Client: The target is a DUF1893 domain-containing protein from Bacillota, possibly just one domain of it: MKDLELAKESLIQRDLTIAIAKEDKIIFTSTDKGIKPIYTAVLELKEDLRGASIADRVIGRAAAILCKYAGIRKLYTKLISDEAIKILENGSISFFYDESSPYIKNRDKTDMCPVEKLSQEVESPEELIQKISEFLDRMKQRA

The starting binder is a nanobody, numbered sequentially along its chain: DVQLVESGGGLVQPGGSLRLSCAASESSFSLYTMAWYRQGPGEQRELVAVINSPGYTMYADSVKGRFTISRDNAKNMVYLLMSNLRPEDTAVYYCNRYSGEPWGQGTQVTVSS

In silico complex, binder last:
Amino acid sequence: MKDLELAKESLIQRDLTIAIAKEDKIIFTSTDKGIKPIYTAVLELKEDLRGASIADRVIGRAAAILCKYAGIRKLYTKLISDEAIKILENGSISFFYDESSPYIKNRDKTDMCPVEKLSQEVESPEELIQKISEFLDRMKQRA
Amino acid sequence: DVQLVESGGGLVQPGGSLRLSCAASESSFSLYTMAWYRQGPGEQRELVAVINSPGYTMYADSVKGRFTISRDNAKNMVYLLMSNLRPEDTAVYYCNRYSGEPWGQGTQVTVSS
Repeated sequence: MKDLELAKESLIQRDLTIAIAKEDKIIFTSTDKGIKPIYTAVLELKEDLRGASIADRVIGRAAAILCKYAGIRKLYTKLISDEAIKILENGSISFFYDESSPYIKNRDKTDMCPVEKLSQEVESPEELIQKISEFLDRMKQRA
Repeated sequence: DVQLVESGGGLVQPGGSLRLSCAASESSFSLYTMAWYRQGPGEQRELVAVINSPGYTMYADSVKGRFTISRDNAKNMVYLLMSNLRPEDTAVYYCNRYSGEPWGQGTQVTVSS
């Protein structure tokens, strides 16, 4: 409970999109939106994420798969999707949320979030990581 | 919104047990993670226990093994079973969503010999 509450408090008080805590310390934070923060944390921190607690503003299917892959122990989010719950409920992650919703919408609230759509096509964490890499590269080229 | 009414508090001797209840008026109760908090004399409010809709739980170290949170989604109820009570468990206990607002009146638990 201690690490998860530290992460949750940091997320809220510092207005972050993600905070990760382990051994009574914050080890990662970001204000970037979308899948990029958790994707970056997984790639950069690797084994340091095992047993960590994460607080994130929104957890969809993609983020849930990444949390399992990284060995996250505890998870808090303001909004969780039903698909993310399905990923997490049969595993060892203790997860808690303010509210659940059938799916994570795009910014216009007109359709499903692009990363949520992408995640429906894959089963393995390795394939998901590759597809997220490709998605993020496309976002950079559009800038 | 959500109206939450806590009950079941009282005076109990050390080693005793109490069961707190929380009635929610919200029709979407099953969408929320629910929690019990407490505030002791001169202290800040602290998280005691958490339960999500599928039934996953988490406890403060100070109460782990002695307290049990449960919920009945059909009745919109949350419970806190407190066993082996100690004087330091004396507090006003609050039921709330894990988001933490708004707060009700709470229910007083006093553990004294």

Consultant: None of these binders has been made or tested, so every structure and outcome here is a prediction.

Client: Can the P54V variant out-bind the starting design?

Consultant: No, it is predicted to tie. Pro54, in CDR2, only grazes the target's Ile85, Phe95 and Tyr97, while valine settles against Phe95. The binder's Ser53 also gains a hydrogen bond to target Tyr97, and its Tyr56 reaches target Ser94. These additions bring no clear benefit, so the starting design remains the parent.

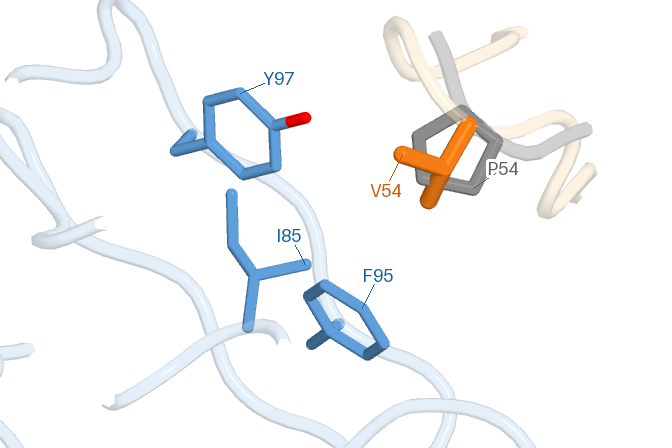
P54V beside target Ile85, Phe95 and Tyr97, with the old side chain in gray, the new one in orange and the target's residues in blue. Each close-up shows one of several predicted models, with close polar atoms joined by dashes; the text counts only contacts that most of the models share.

Client: Quick sanity check on Y56V: gain, loss, or wash?

Consultant: A predicted gain. Tyr56, in CDR2, lies against the target's Glu89 and Phe95 and hydrogen-bonds to the Glu89 backbone. Valine gives that up and rests on target Ser94 and Phe96 instead. A compact, nonpolar side chain seems to fit this strand well enough to outweigh the lost bond. This design becomes the parent.

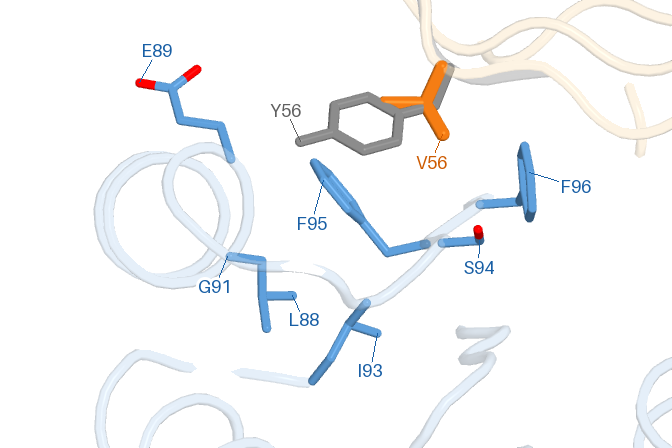
Y56V with target Glu89, Ser94, Phe95, Phe96 and nearby residues.

Client: If we introduce P54V now that Val56 is in place, should we expect the binder to improve?

Consultant: No, expect no meaningful change. Like proline, valine only skims the target's Ile85, Glu89 and Tyr97, and it adds a light touch on Phe95. The binder's Ser53 again bonds to target Tyr97, and Val56 picks up target Phe95, but the parent keeps its proline.

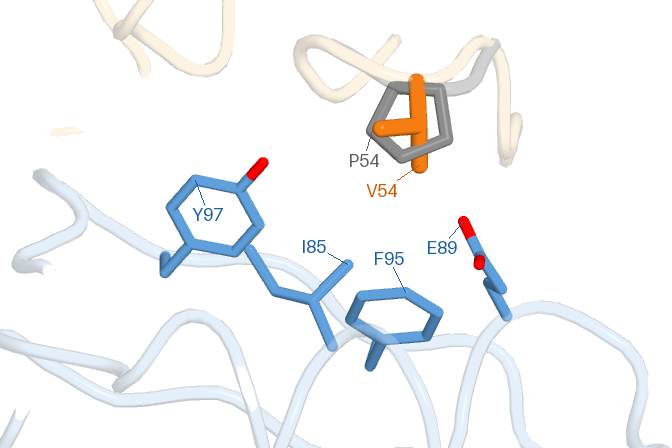
P54V with target Ile85, Glu89, Phe95 and Tyr97.

Client: I'm thinking about S99K for the binder. Worth it?

Consultant: Probably not; binding is predicted to fall sharply. Ser99, in CDR3, sits against the target's Asp98, so a positive charge might look attractive. Yet the lysine design finds no reliable placement on the target, leaving no contacts to interpret. The long side chain may lack room, or be repelled by the target's nearby Lys8.

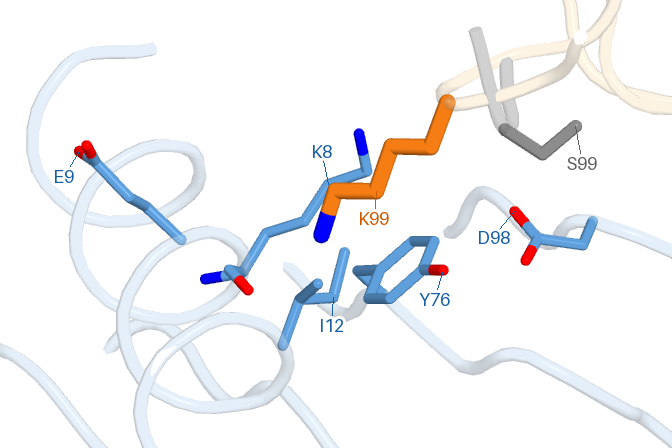
S99K laid onto the parent's pose, with target Lys8, Glu9, Ile12, Tyr76 and Asp98.

Client: Can the L31I variant out-bind the parent?

Consultant: Yes, in the predictions it can. Leu31, in CDR1, makes a backbone-to-backbone hydrogen bond with the target's Ser100. Isoleucine preserves it and also leans on target Glu99. Branching closer to the backbone probably puts its carbons where they can meet that side chain. Ile31 is carried forward.

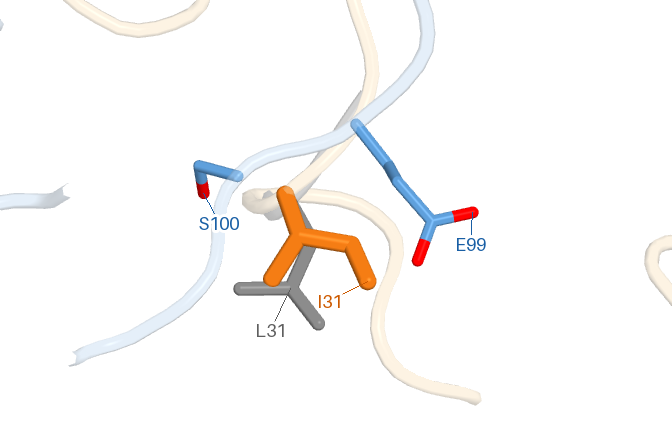
L31I with target Glu99 and Ser100.

Client: What about V56Q: gain, loss, or wash?

Consultant: A loss is predicted. Glutamine touches the target's Phe95 and hydrogen-bonds to its backbone, but gives up valine's packing on Ser94 and Phe96. Tyrosine also offered a hydrogen bond from here and also trailed valine, which suggests that snug nonpolar packing counts for more at this position. Val56 stays.

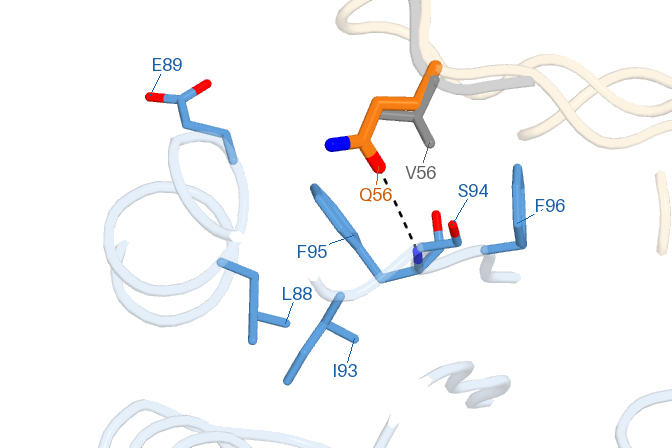
V56Q with target Ser94, Phe95, Phe96 and nearby residues.

Client: If we introduce S99G, should we expect an improvement?

Consultant: No, expect a decline. Glycine loses serine's contact with the target's Asp98 and merely brushes Lys8. Elsewhere, the binder's Tyr98 loses a backbone hydrogen bond to target Lys8, and its Met58 comes away from target Lys74. Glycine may loosen CDR3, so serine, which is small but less flexible, stays in the parent.

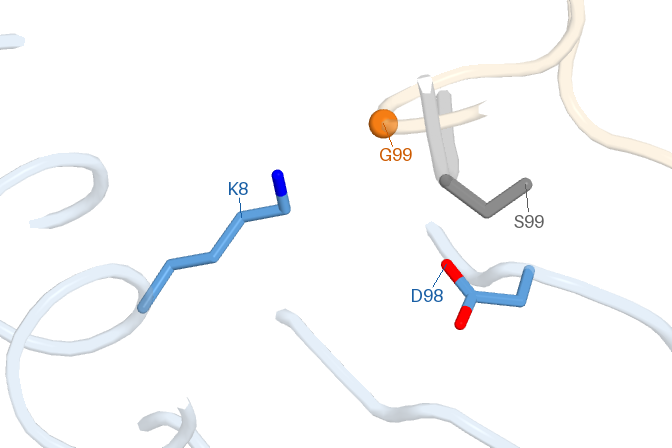
S99G with target Lys8 and Asp98.

Client: Is T33S worth making?

Consultant: Probably, yes. A gain in binding is predicted. Thr33, in CDR1, hydrogen-bonds to the backbone of the target's Tyr97 through both its own backbone and its side chain, and touches Phe96. Serine keeps that bonding and packs against Tyr97 instead of Phe96. Dropping the methyl group may let the loop sit more comfortably along the strand. This is the new parent.

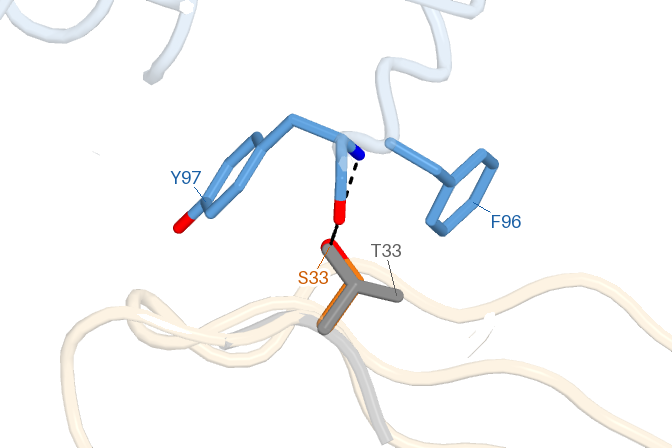
T33S with target Phe96 and Tyr97.

Client: Can a Y98H design beat the parent?

Consultant: No, it is predicted to fall far short. The binder's Tyr98, in CDR3, lies against the target's Lys8, Tyr76 and Phe96, hydrogen-bonds to Glu5, and has a backbone hydrogen bond to Lys8. With histidine, no dependable binding arrangement emerges. Its smaller, more polar ring presumably cannot both fill this site between helix and sheet and reach Glu5.

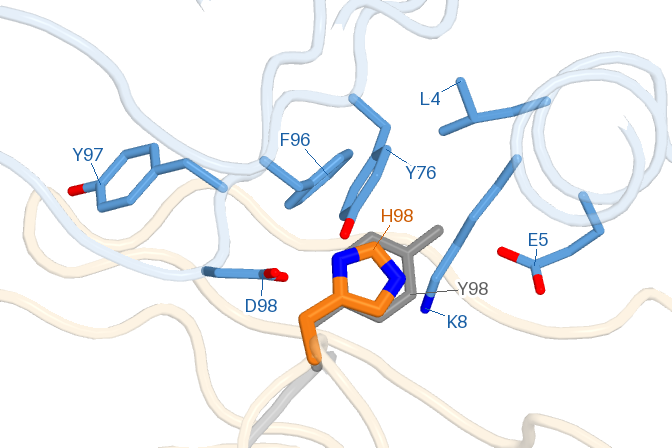
Y98H with target Glu5, Lys8, Tyr76, Phe96 and nearby residues.

Client: Quick check on P54V with Ile31 and Ser33 in the parent: gain, loss, or wash?

Consultant: A predicted wash. Valine turns proline's glancing contacts into packing on the target's Ile85. The binder's Ser53 gains its bond to target Tyr97 and Val56 reaches target Phe95, while Ser33 stops packing on Tyr97. The exchange appears to balance out, and the parent is unchanged.

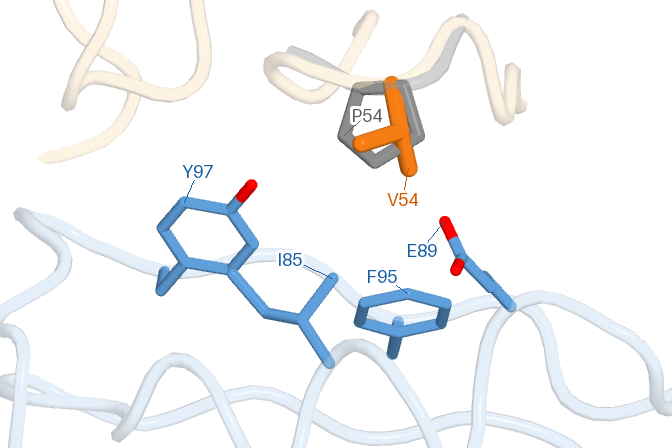
P54V with target Ile85, Glu89, Phe95 and Tyr97.

Client: Should we expect I31W to improve the binder?

Consultant: No, expect a steep decline. Tryptophan retains the backbone bond to the target's Ser100 but loses isoleucine's contact with Glu99, and its ring finds nothing in return. That loss seems small for such a drop, so the broad, rigid ring may also be hard to accommodate here. Ile31 stays.

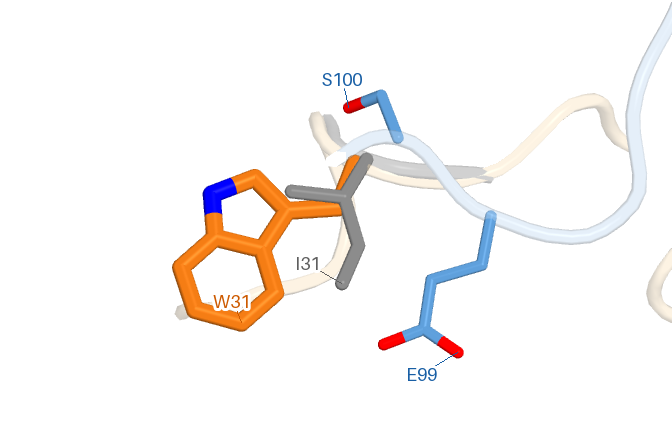
I31W with target Glu99 and Ser100.

Client: I'm thinking about Y59F. Worth it?

Consultant: Not for binding; no change is expected. The binder's Tyr59, in CDR2, makes only a faint contact with the target's Met1, and phenylalanine does the same. The hydroxyl apparently contributes little to the interface, and the parent keeps its tyrosine.

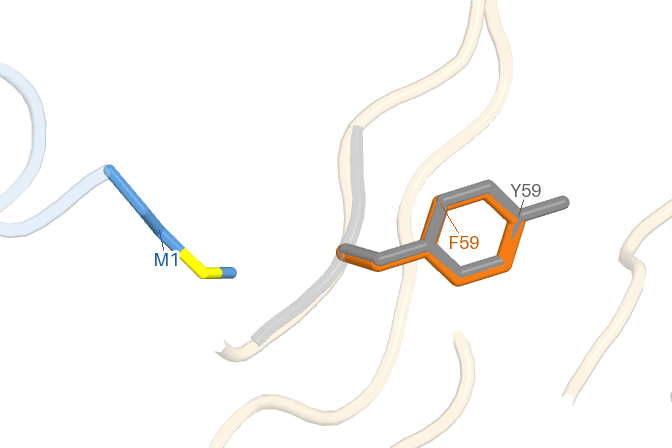
Y59F with target Met1.

Client: Can Y98W out-bind the parent?

Consultant: No, it falls short in the predictions. Tryptophan still covers the target's Lys8, Tyr76 and Phe96, and adds Leu4. However, the hydrogen bonds to Glu5 and Lys8 disappear, and the binder's Ser33 stops packing on target Tyr97. Extra aromatic surface does not seem to make up for tyrosine's polar contacts, so Tyr98 stays.

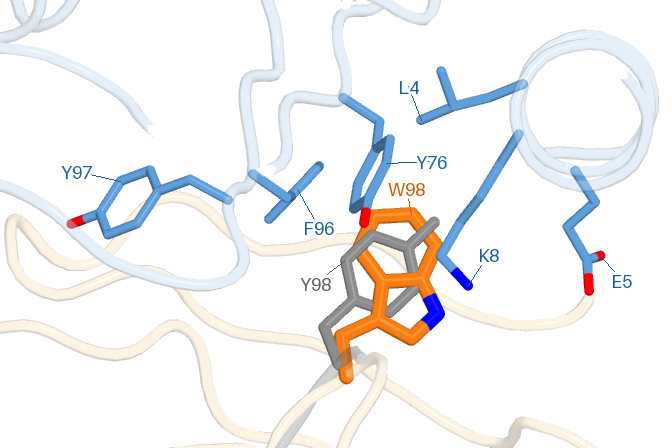
Y98W with target Leu4, Glu5, Lys8, Tyr76, Phe96 and Tyr97.

Client: And Y32R/S33N/Y98T together: gain, loss, or wash?

Consultant: A large predicted loss, with no trustworthy pose. In the parent, CDR1's Tyr32 rests on the target's Glu99, Ser33 bonds to the backbone of target Tyr97, and Tyr98 fills the site by target Tyr76 and Phe96. Losing that last ring is a plausible cause, given the other designs at position 98, but the three changes cannot be separated. None is kept.

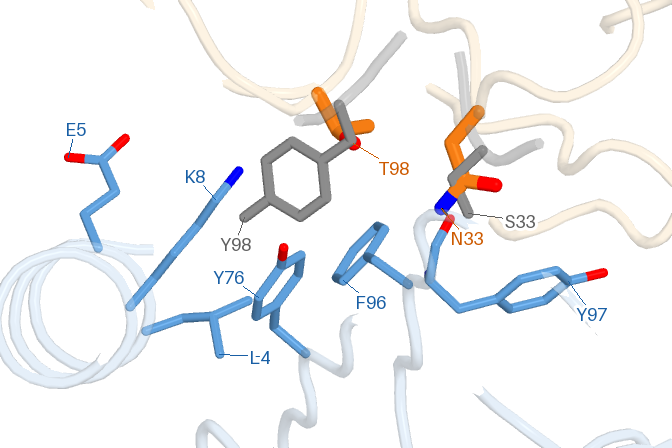
The S33N and Y98T changes with target Glu5, Lys8, Tyr76, Phe96, Tyr97 and Leu4.

Client: If we introduce I51F, should we expect better binding?

Consultant: No, expect a large decline. Ile51, in CDR2, hardly meets the target's Phe96, and phenylalanine does no more, while the binder's Ser53 loses a backbone hydrogen bond to target Tyr97. This position usually points into the nanobody's core, so a larger ring may distort the loop from behind. The parent stands.

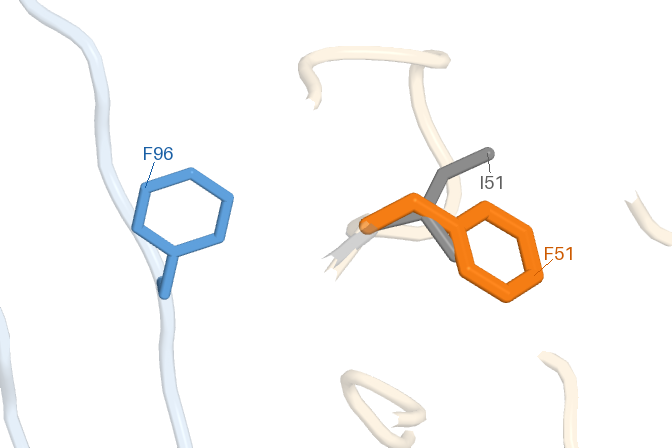
I51F with target Phe96.

Client: I'm considering I31R/P54V/E101G. Worth it?

Consultant: Probably, yes. Stronger binding is predicted, and all three changes go into the parent. Arg31 gives up isoleucine's contact with the target's Glu99 but forms a salt bridge with Asp82. It also keeps the backbone bond to target Ser100, adding packing and further hydrogen bonding there. Val54 rests on target Ile85, with the same shifts at binder Ser33, Ser53 and Val56 as before. Position 101, in CDR3, has no lasting target contact as glutamate or glycine.

P54V alone ties on the same parent, and a long, flexible cation suits an acidic neighbor, so arginine is a tempting explanation. Still, no design isolates it, and E101G or the combination could matter.

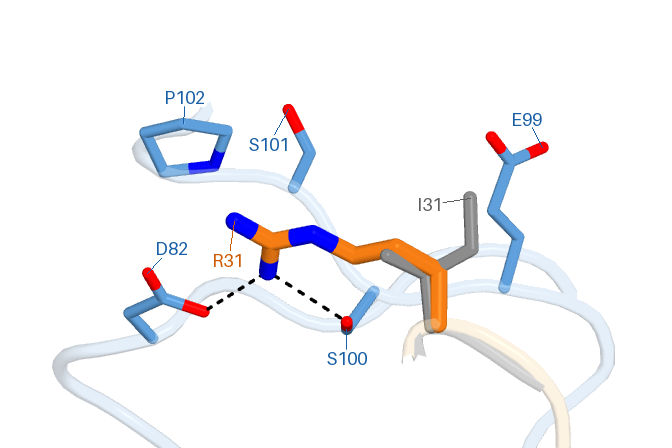
The I31R change with target Asp82, Glu99, Ser100, Ser101 and Pro102.

Client: Can Y98A out-bind this parent?

Consultant: No, its predicted binding is far weaker. Alanine only grazes the target's Lys8 and Asp98, abandoning tyrosine's hydrogen bonds and its packing on Glu5, Tyr76 and Phe96. The binder's Ser33 loses its backbone pairing with target Tyr97, and framework Leu47 leaves target Met1 and Glu5. New contacts from Arg31 to target Ser101 and from Val54 to target Phe95 do not compensate. Tyr98 appears to anchor the surrounding interface, and it stays.

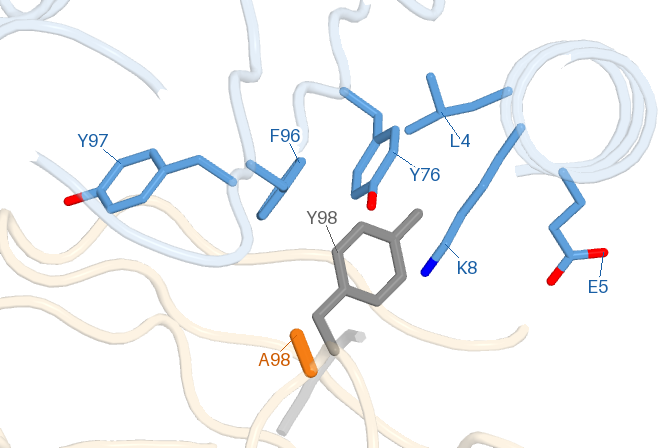
Y98A with target Leu4, Glu5, Lys8, Tyr76, Phe96 and Tyr97.

Client: Quick check on I51F with Arg31, Val54 and Gly101 present: gain, loss, or wash?

Consultant: A large loss is predicted again. Either side chain makes only slight contact with the target's Phe96, and the binder's Val54 even gains packing on target Phe95. The contacts do not explain the drop, though strain inside the nanobody would fit both designs. Ile51 stays.

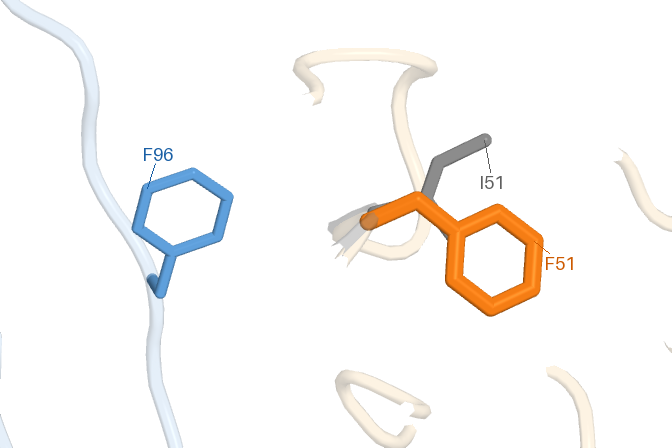
I51F with target Phe96.

Client: Which design comes out best overall?

Consultant: The one carrying L31R/T33S/P54V/Y56V/E101G relative to the start. It is predicted to bind far better than the starting nanobody, with a confidently modelled interface. Its sequence is: DVQLVESGGGLVQPGGSLRLSCAASESSFSRYSMAWYRQGPGEQRELVAVINSVGVTMYADSVKGRFTISRDNAKNMVYLLMSNLRPEDTAVYYCNRYSGGPWGQGTQVTVSS

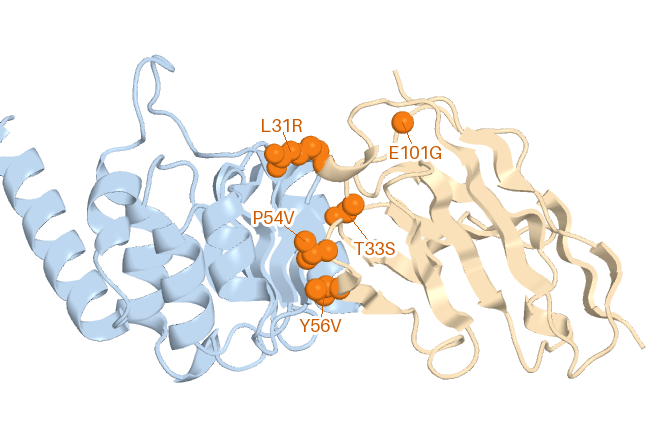
The whole final complex, with the target in pale blue, the binder in pale orange and the side chains that differ from the start as orange spheres.

Client: So what does this target want from a binder?

Consultant: The predictions favor a binder that follows the target's strand from Ser94 to Ser100 and anchors between the sheet and the first helix. Tyrosine at binder position 98 is the preferred anchor, combining packing on target Tyr76 and Phe96 with hydrogen bonds to Glu5 and Lys8. Along the strand, the binder's Ser33, Asn52 and Ser53 supply small polar side chains and hydrogen bonds to target Phe95 and Tyr97. Nonpolar Val50, Val56 and Met58 on the binder cover target Phe96, while its Leu47 and Ala60 meet target Met1.

At binder position 31, the backbone bonds to target Ser100. Isoleucine is favored over leucine there, and arginine reaches target Asp82 in the best design, though its own contribution is unresolved. The binder's Tyr32 lies on target Glu99 and its Ser99 on target Asp98. Positions 54 and 59 tolerate the swaps tried.

The predictions argue against replacing the binder's Tyr98, putting bulky rings at 31 or 51, using tyrosine or glutamine at 56, and exchanging Ser99 for lysine or glycine.